# Tuning a minibinder against Csm2, one step at a time

Csm2 is a small subunit of type III-A CRISPR interference complexes. Our target comes from Thermosediminibacteraceae, and its sequence may cover just one domain.

Target sequence: MQDNRMSNRGNQGGQDVNLLLDYVLKNIEIAINKEKDKRGDVLIKCAENFGEALKGVSYSKIRKVYNEAKRISREEFGDEAIYRLKFLKSLIAYTEGRFSELRKVKFSEVLSRAIDEAEKNEDNYKRFFDFFQAVIAYHRAKGGKE

The site is a helical surface mixing aromatic, aliphatic and charged side chains. Facing it is a 74-residue minibinder with four helices.

Starting binder: MRREELRFRAERFLRNVDTEDDPFKFAIRLLVPGFDVEEPDGEAFERFFRSEGFSSARDFLRAFVREYLAVLRR

Predicted complex (target, then binder):
């Protein structure tokens, strides 16, 4: 019988997080661009990697940003929704400034670039919220803190 | 929040932005009521509004809310 080691013993080296984040930083615009990623393969891979990179961050630290994103997602794509997305970038930057662990995984850079792509058309707009929801789901699936 | 209430809050923000000590916290309280701001943010928000081409949080927020209000009034 194999016993699993505790995941919190620091066996997750900086190299693993850096590789996860490197993929996300290279591909985030593709992940949100429905035309370039029609099947959602890049979307899901980015979300899985970013969710895993975030697992050392308590969900409580990102919940308010995610909840605001969910509220915006109920708006139809258009000028009003775009302005709410633009303001969300400032809330994300504020949140990153409060928590150094978010800065270490480039939380604001990733999400701001995703939002910039989301503003371009309705398909990408919907992809951003799918992405953020998937990130939260993978955060929990990968053992992310509450 | 209903569009009409959001428009009213945006108008209130613009009337008071020049005299608020922490205009970012004020904007969030009015326009994003579910998002509590516990401490003033200096460096992270400063980097953000400077990347948007503004030299102060107050100038950024005034310009942003003015444009947002124009959309809300359509």
């Amino acid at each position: 019988m194999q016993d699993n080691r505790m995941s919190n013993r620091g066996n997750q080296g900086g190299q693993d997080v850096n590789l996860l984040l490197d993929y996300v930083l290279k591909n985030i615009e593709i992940a949100i661009n429905k035309e370039k990623d029609k099947r959602g393969d890049v979307l899901i891979k980015c979300a899985e990697n970013f969710g895993e990179a975030l697992k050392g961050v308590s969900y409580s630290k990102i919940r308010k940003v995610y909840n605001e994103a969910k509220r915006i997602s109920r708006e139809e794509f258009g000028d009003e929704a775009i302005y709410r997305l633009k303001f969300l970038k400032s809330l994300i930057a504020y949140t990153e400034g409060r928590f150094s662990e978010l800065r270490k995984v480039k939380f604001s850079e990733v999400l701001s670039r995703a939002i910039d792509e989301a503003e371009k058309n309705e398909d990408n707009y919907k992809r951003f919220f799918d992405f953020f929801q998937a990130v939260i789901a993978y955060h929990r699936a990968k053992g992310g803190k509450e | 929040m209903r569009r009409e209430e959001l428009r009213f809050r945006a108008e209130r923000f613009l009337r008071n932005v020049d005299t608020e000590d922490d205009p970012f916290k004020f904007a969030i309280r009015l326009l994003v009521p579910g998002f509590d701001v516990e401490e003033p943010d200096g460096e992270a928000f400063e980097r953000f509004f400077r990347s948007e081409g503004f030299s102060s949080a107050r100038d950024f927020l005034r310009a942003f809310v003015r444009e947002y209000l124009a959309v809300l009034r359509r």

All structures and outcomes here are predictions from a structural model, unverified by experiment. Each step makes substitutions in the running best and is compared with it.

## 1. I28W/E67S

Following I28W/E67S, the complex shows sharply impaired predicted binding. In the starting binder, I28 on helix 2 rests against target F87 and L91, and E67 on helix 4 against target Y83. The variant cannot be placed reliably on the target. Tryptophan may be too bulky and serine too short, but their effects cannot be separated.

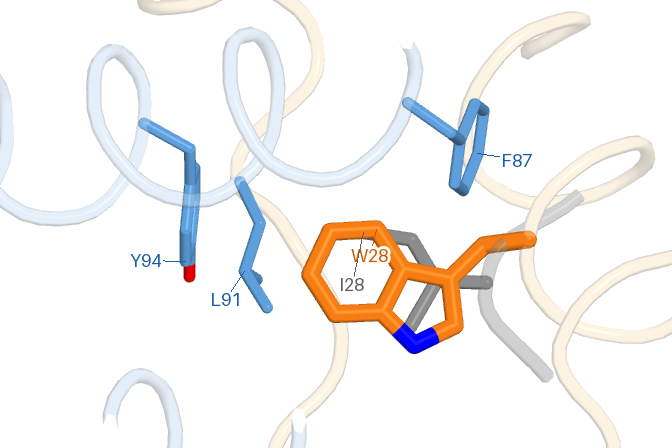
I28W near target F87, L91 and Y94, with the old side chain gray, the new one orange and target residues blue. Each close-up shows one of several predicted models, with close polar atoms joined by dashes; the description keeps to bonds found in a majority of the models.

## 2. R29K

The binding outlook for R29K is likely negative. Neither arginine nor lysine at this helix 2 position holds a steady contact with the target. Elsewhere, binder D36 reaches target K64 and binder D41 reaches target G97, so the contacts leave the decline unexplained. The starting design stays.

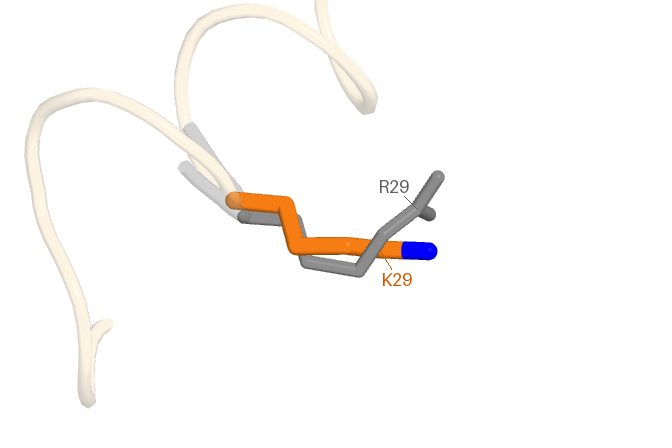
R29K, with no target residue close enough to draw.

## 3. D41Q/R47K

If the binder takes on D41Q/R47K, its engagement with the target will likely be enhanced. In the loop, D41 lies against target Y94, which Q41 only grazes. On helix 3, R47 sits near the positive charge of target R103, while K47 has no lasting contact. Easing that repulsion may help, though this step cannot divide the credit. Both substitutions enter the running best.

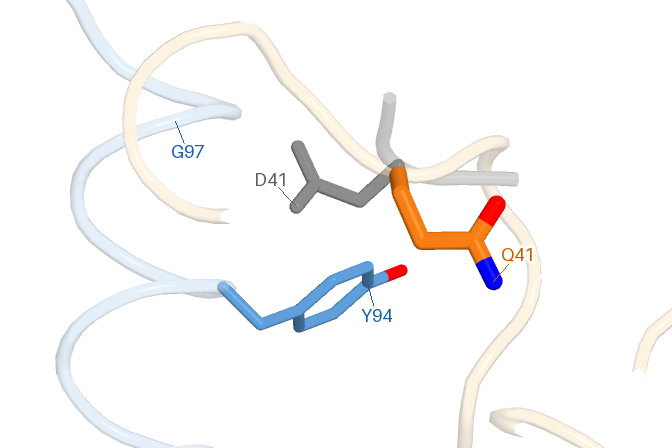
D41Q beside target Y94 and G97.

## 4. Q41K/F48I

With Q41K/F48I, predicted binding is greatly impaired. Binder Q41 only brushes target Y94, but F48 on helix 3 covers target K89, S90 and A93. The model finds no convincing arrangement for the variant. Losing that broad ring is a plausible cause, although the added positive charge could also matter.

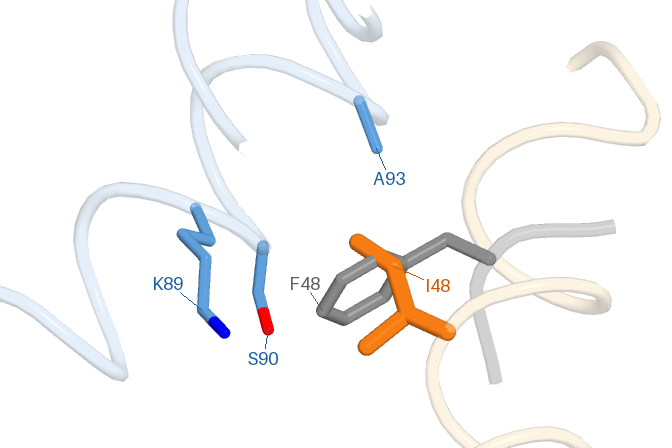
F48I facing target K89, S90 and A93.

## 5. F64M

For F64M, the binding outlook is likely very negative. Binder F64 on helix 4 sits against target Y83 and F87. Methionine keeps both, reaches target K86 and adds a hydrogen bond to Y83 involving the backbone. Binder Y68 also gains target F87, but binder V32 and L61 lose it, and binder F24 loses target L91. The rigid ring may organize the surrounding hydrophobic cluster better than a flexible chain can.

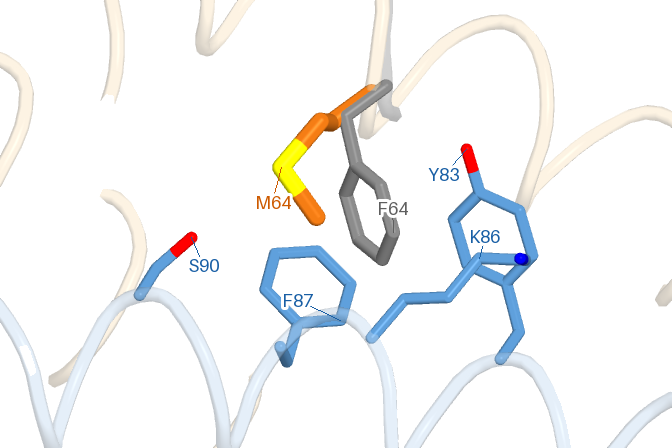
F64M among target Y83, K86, F87 and S90.

## 6. F24I/E39V

Should the binder take on F24I/E39V, its engagement will likely be severely impaired. Binder F24 on helix 2 leans on target L91 and Y94, and E39 in the loop makes a backbone hydrogen bond to Y94. No dependable bound structure emerges for the variant. Isoleucine offers less surface and valine could reshape the loop, so either might be responsible.

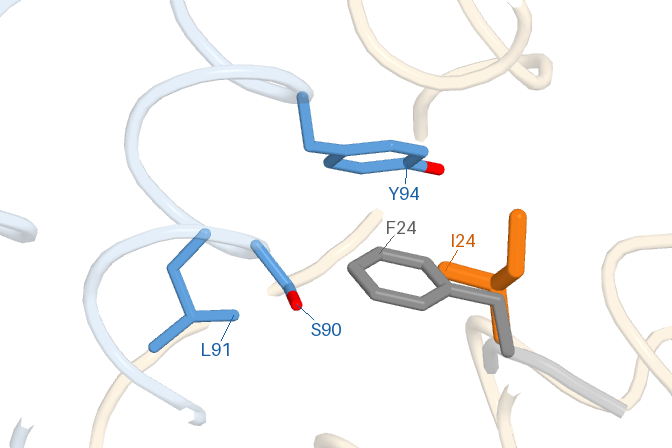
F24I near target S90, L91 and Y94.

## 7. Y68L

Following Y68L, the complex shows much weaker predicted binding. Binder Y68 on helix 4 lies against target Y83, which leucine hardly reaches. A new contact between binder D36 and target K64 does not compensate. The tyrosine ring probably suits its aromatic neighbor better than a shorter, branched side chain does.

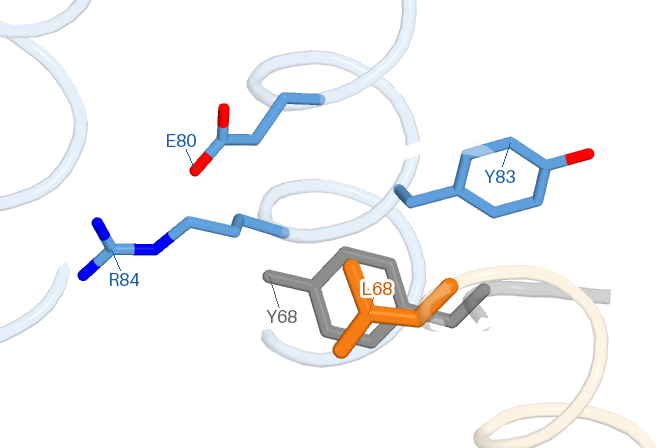
Y68L beside target E80, Y83 and R84.

## 8. A44S

A44S has a likely positive binding outlook. Binder A44 on helix 3 already touches target E96. Serine keeps that contact and adds a hydrogen bond to it. A small hydroxyl is a natural partner for glutamate, which plausibly explains the gain. S44 joins Q41 and K47 in the running best.

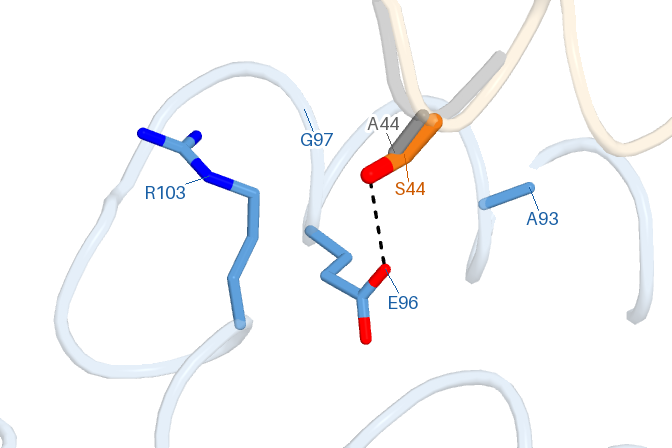
A44S near target A93, E96, G97 and R103.

## 9. Y68L

If the binder takes on Y68L with S44 in place, its engagement will likely be greatly impaired. Leucine again makes only glancing contact with target Y83, where tyrosine sits firmly. Binder Q41 settles against target Y94, but that does not offset the loss.

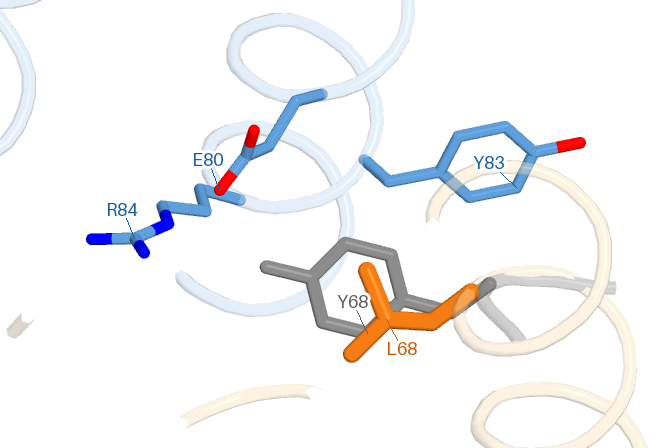
Y68L in the S44 binder, with target E80, Y83 and R84.

## 10. F35L

After F35L, the complex shows heavily impaired predicted binding. From the loop, binder F35 spans target K64, V65, L91 and Y94, whereas leucine reaches only K64 and L91. Binder P40 gains target Y94, and binder Q41 and G42 form backbone hydrogen bonds with target G97. However, binder I28, F45 and L61 lose target L91, S90 and F87, respectively. The new loop contacts seem a poor trade for that packing.

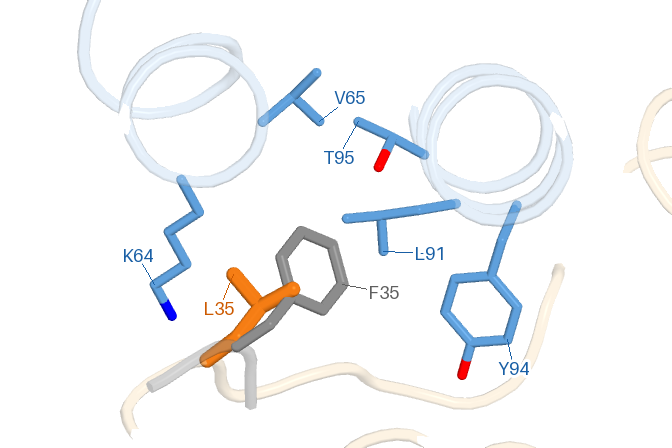
F35L among target K64, V65, L91, Y94 and T95.

## 11. F35Y/F48W

The binding outlook for F35Y/F48W is likely very negative. Binder Y35 keeps target K64 and V65 and hydrogen-bonds to target T95, but gives up L91 and Y94. Binder W48 touches the same target residues as F48. Binder D36 gains target K64 and binder E38 forms a salt bridge with target R98, while binder F45 and L61 lose target S90 and F87. The hydroxyl may pull the ring out of its hydrophobic seat, though the bulkier tryptophan could also be responsible.

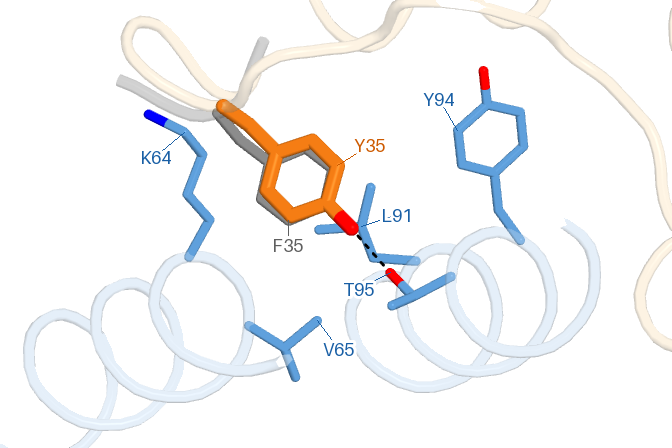
F35Y among target K64, V65, L91, Y94 and T95.

## 12. P40S/L61I

If the binder adopts P40S/L61I, its engagement will likely be strongly impaired. In the loop, P40 skims target Y94, and serine makes a backbone hydrogen bond to it. On helix 4, both leucine and isoleucine contact target F87. Binder F24 also gains F87, while binder F45 loses target S90. These shifts hardly explain so large a drop. Proline may stiffen the loop, or isoleucine may fit the helix less well.

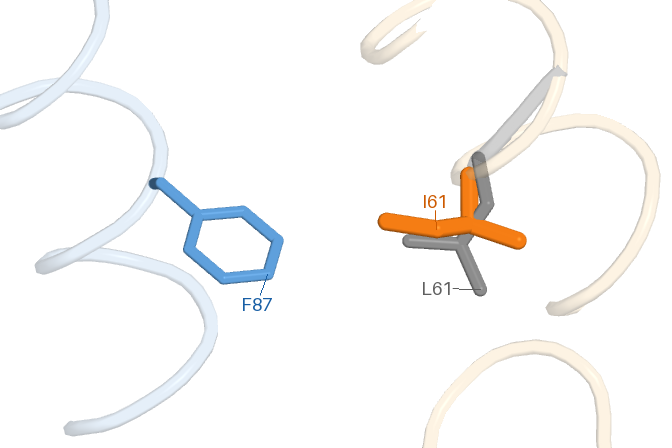
L61I next to target F87.

## 13. K47R

Following K47R, the complex shows much poorer predicted binding. Neither side chain at binder position 47 keeps a steady target contact. Binder D36 gains target K64, binder E39 forms a salt bridge with target R98, and binder F45 loses target S90. This reversal suggests that lysine contributed in step 3, but the earlier repulsion with target R103 is not seen here, so the mechanism remains unclear.

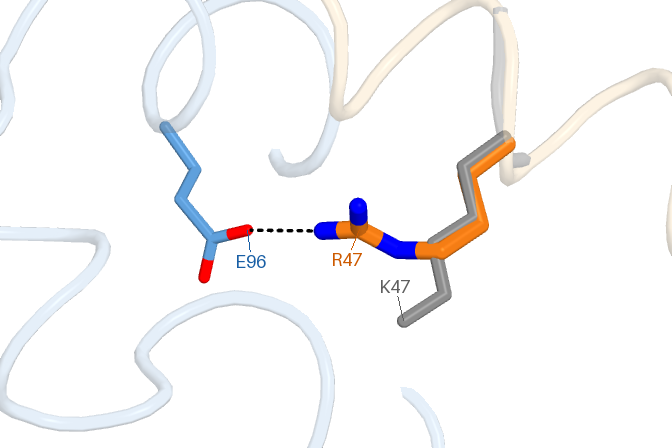
K47R near target E96.

## 14. F45E

For F45E, the binding outlook is likely neutral. Binder F45 on helix 3 covers target S90, A93 and Y94. Glutamate keeps only Y94 but forms a salt bridge with target R98. Binder S44 loses its hold on target E96, and binder F24 shifts from target L91 to F87. The new charge pair may roughly balance the losses. The running best keeps F45.

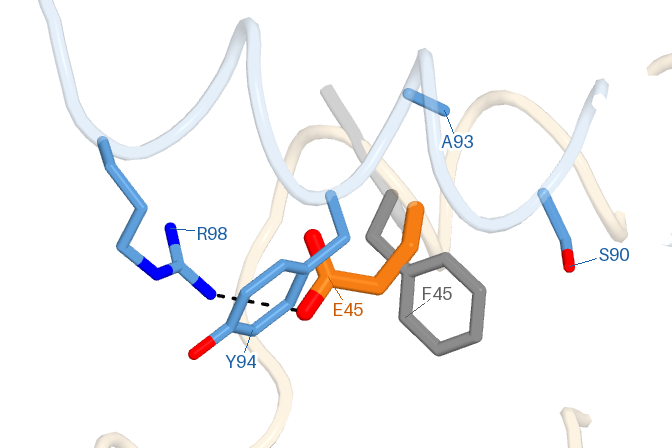
F45E with target S90, A93, Y94 and R98.

## 15. I28V

If the binder takes on I28V, its engagement will likely be enhanced. Valine contacts target F87 and L91 just as isoleucine does, while binder F60 loses touch with target S90. No new contact explains the gain, but one carbon fewer may let helix 2 settle more comfortably. That would fit step 1, though tryptophan is not tested alone there. V28 enters the running best.

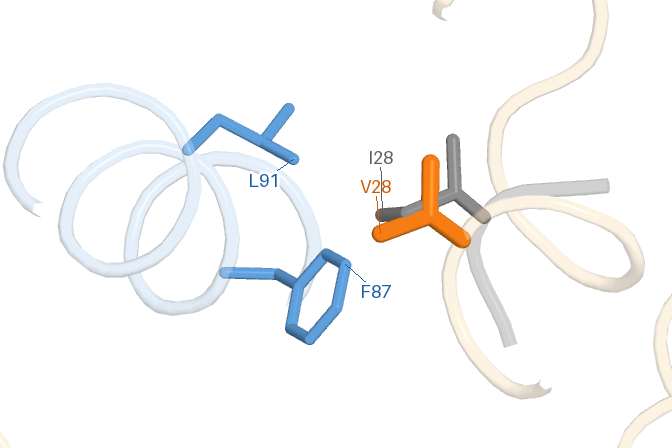
I28V against target F87 and L91.

## 16. Y68L

With Y68L in the V28 binder, predicted binding is greatly impaired. This time leucine does rest against target Y83. Binder L6 gains target E80 as binder V71 loses it, and binder F45 gains target Y94. Since leucine fares badly in all three backgrounds, merely touching Y83 seems insufficient, and the tyrosine's shape or polarity probably matters.

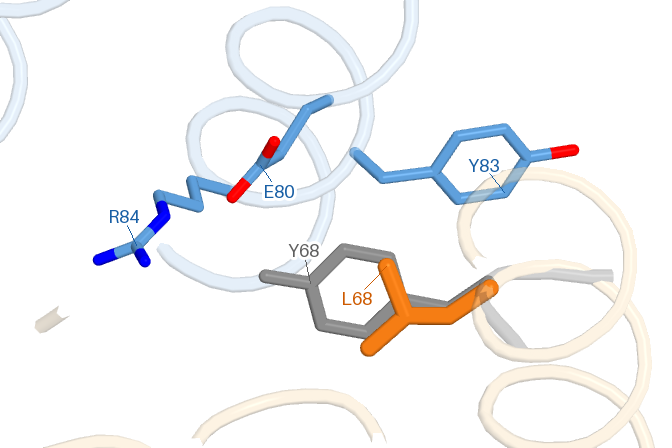
Y68L in the V28 binder, with target E80, Y83 and R84.

## The final design

The overall best carries I28V/D41Q/A44S/R47K. It is predicted to bind far better than the start, with a confidently modelled interface.

Final binder: MRREELRFRAERFLRNVDTEDDPFKFAVRLLVPGFDVEEPQGESFEKFFRSEGFSSARDFLRAFVREYLAVLRR

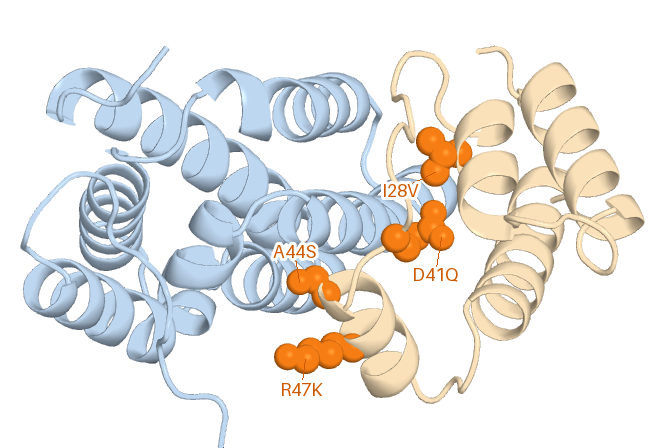
The whole final complex, with the target pale blue, the binder pale orange and the side chains that differ from the start as orange spheres.

## What Csm2 wants from a binder

The predictions favor hydrophobic coverage of target Y83, F87, L91 and Y94. Binder F35, F64 and Y68 have the clearest support, since replacing any one alone with a nonaromatic residue is costly. Binder F24, F48 and L61 also look worth keeping, though they are only changed in paired substitutions. At binder position 28, compact valine is preferred to isoleucine.

Around that core, the predictions favor serine at binder position 44 to hydrogen-bond with target E96, lysine over arginine at 47, and arginine over lysine at 29. Position 45 tolerates phenylalanine or glutamate. The final model also has backbone hydrogen bonds from binder E38 and E39 to target Y94, and salt bridges from binder R3, D36 and R74 to target E80, K64 and D79, respectively.

Above all, the predictions argue against trading the central rings for smaller or more flexible side chains, even when new hydrogen bonds appear in exchange.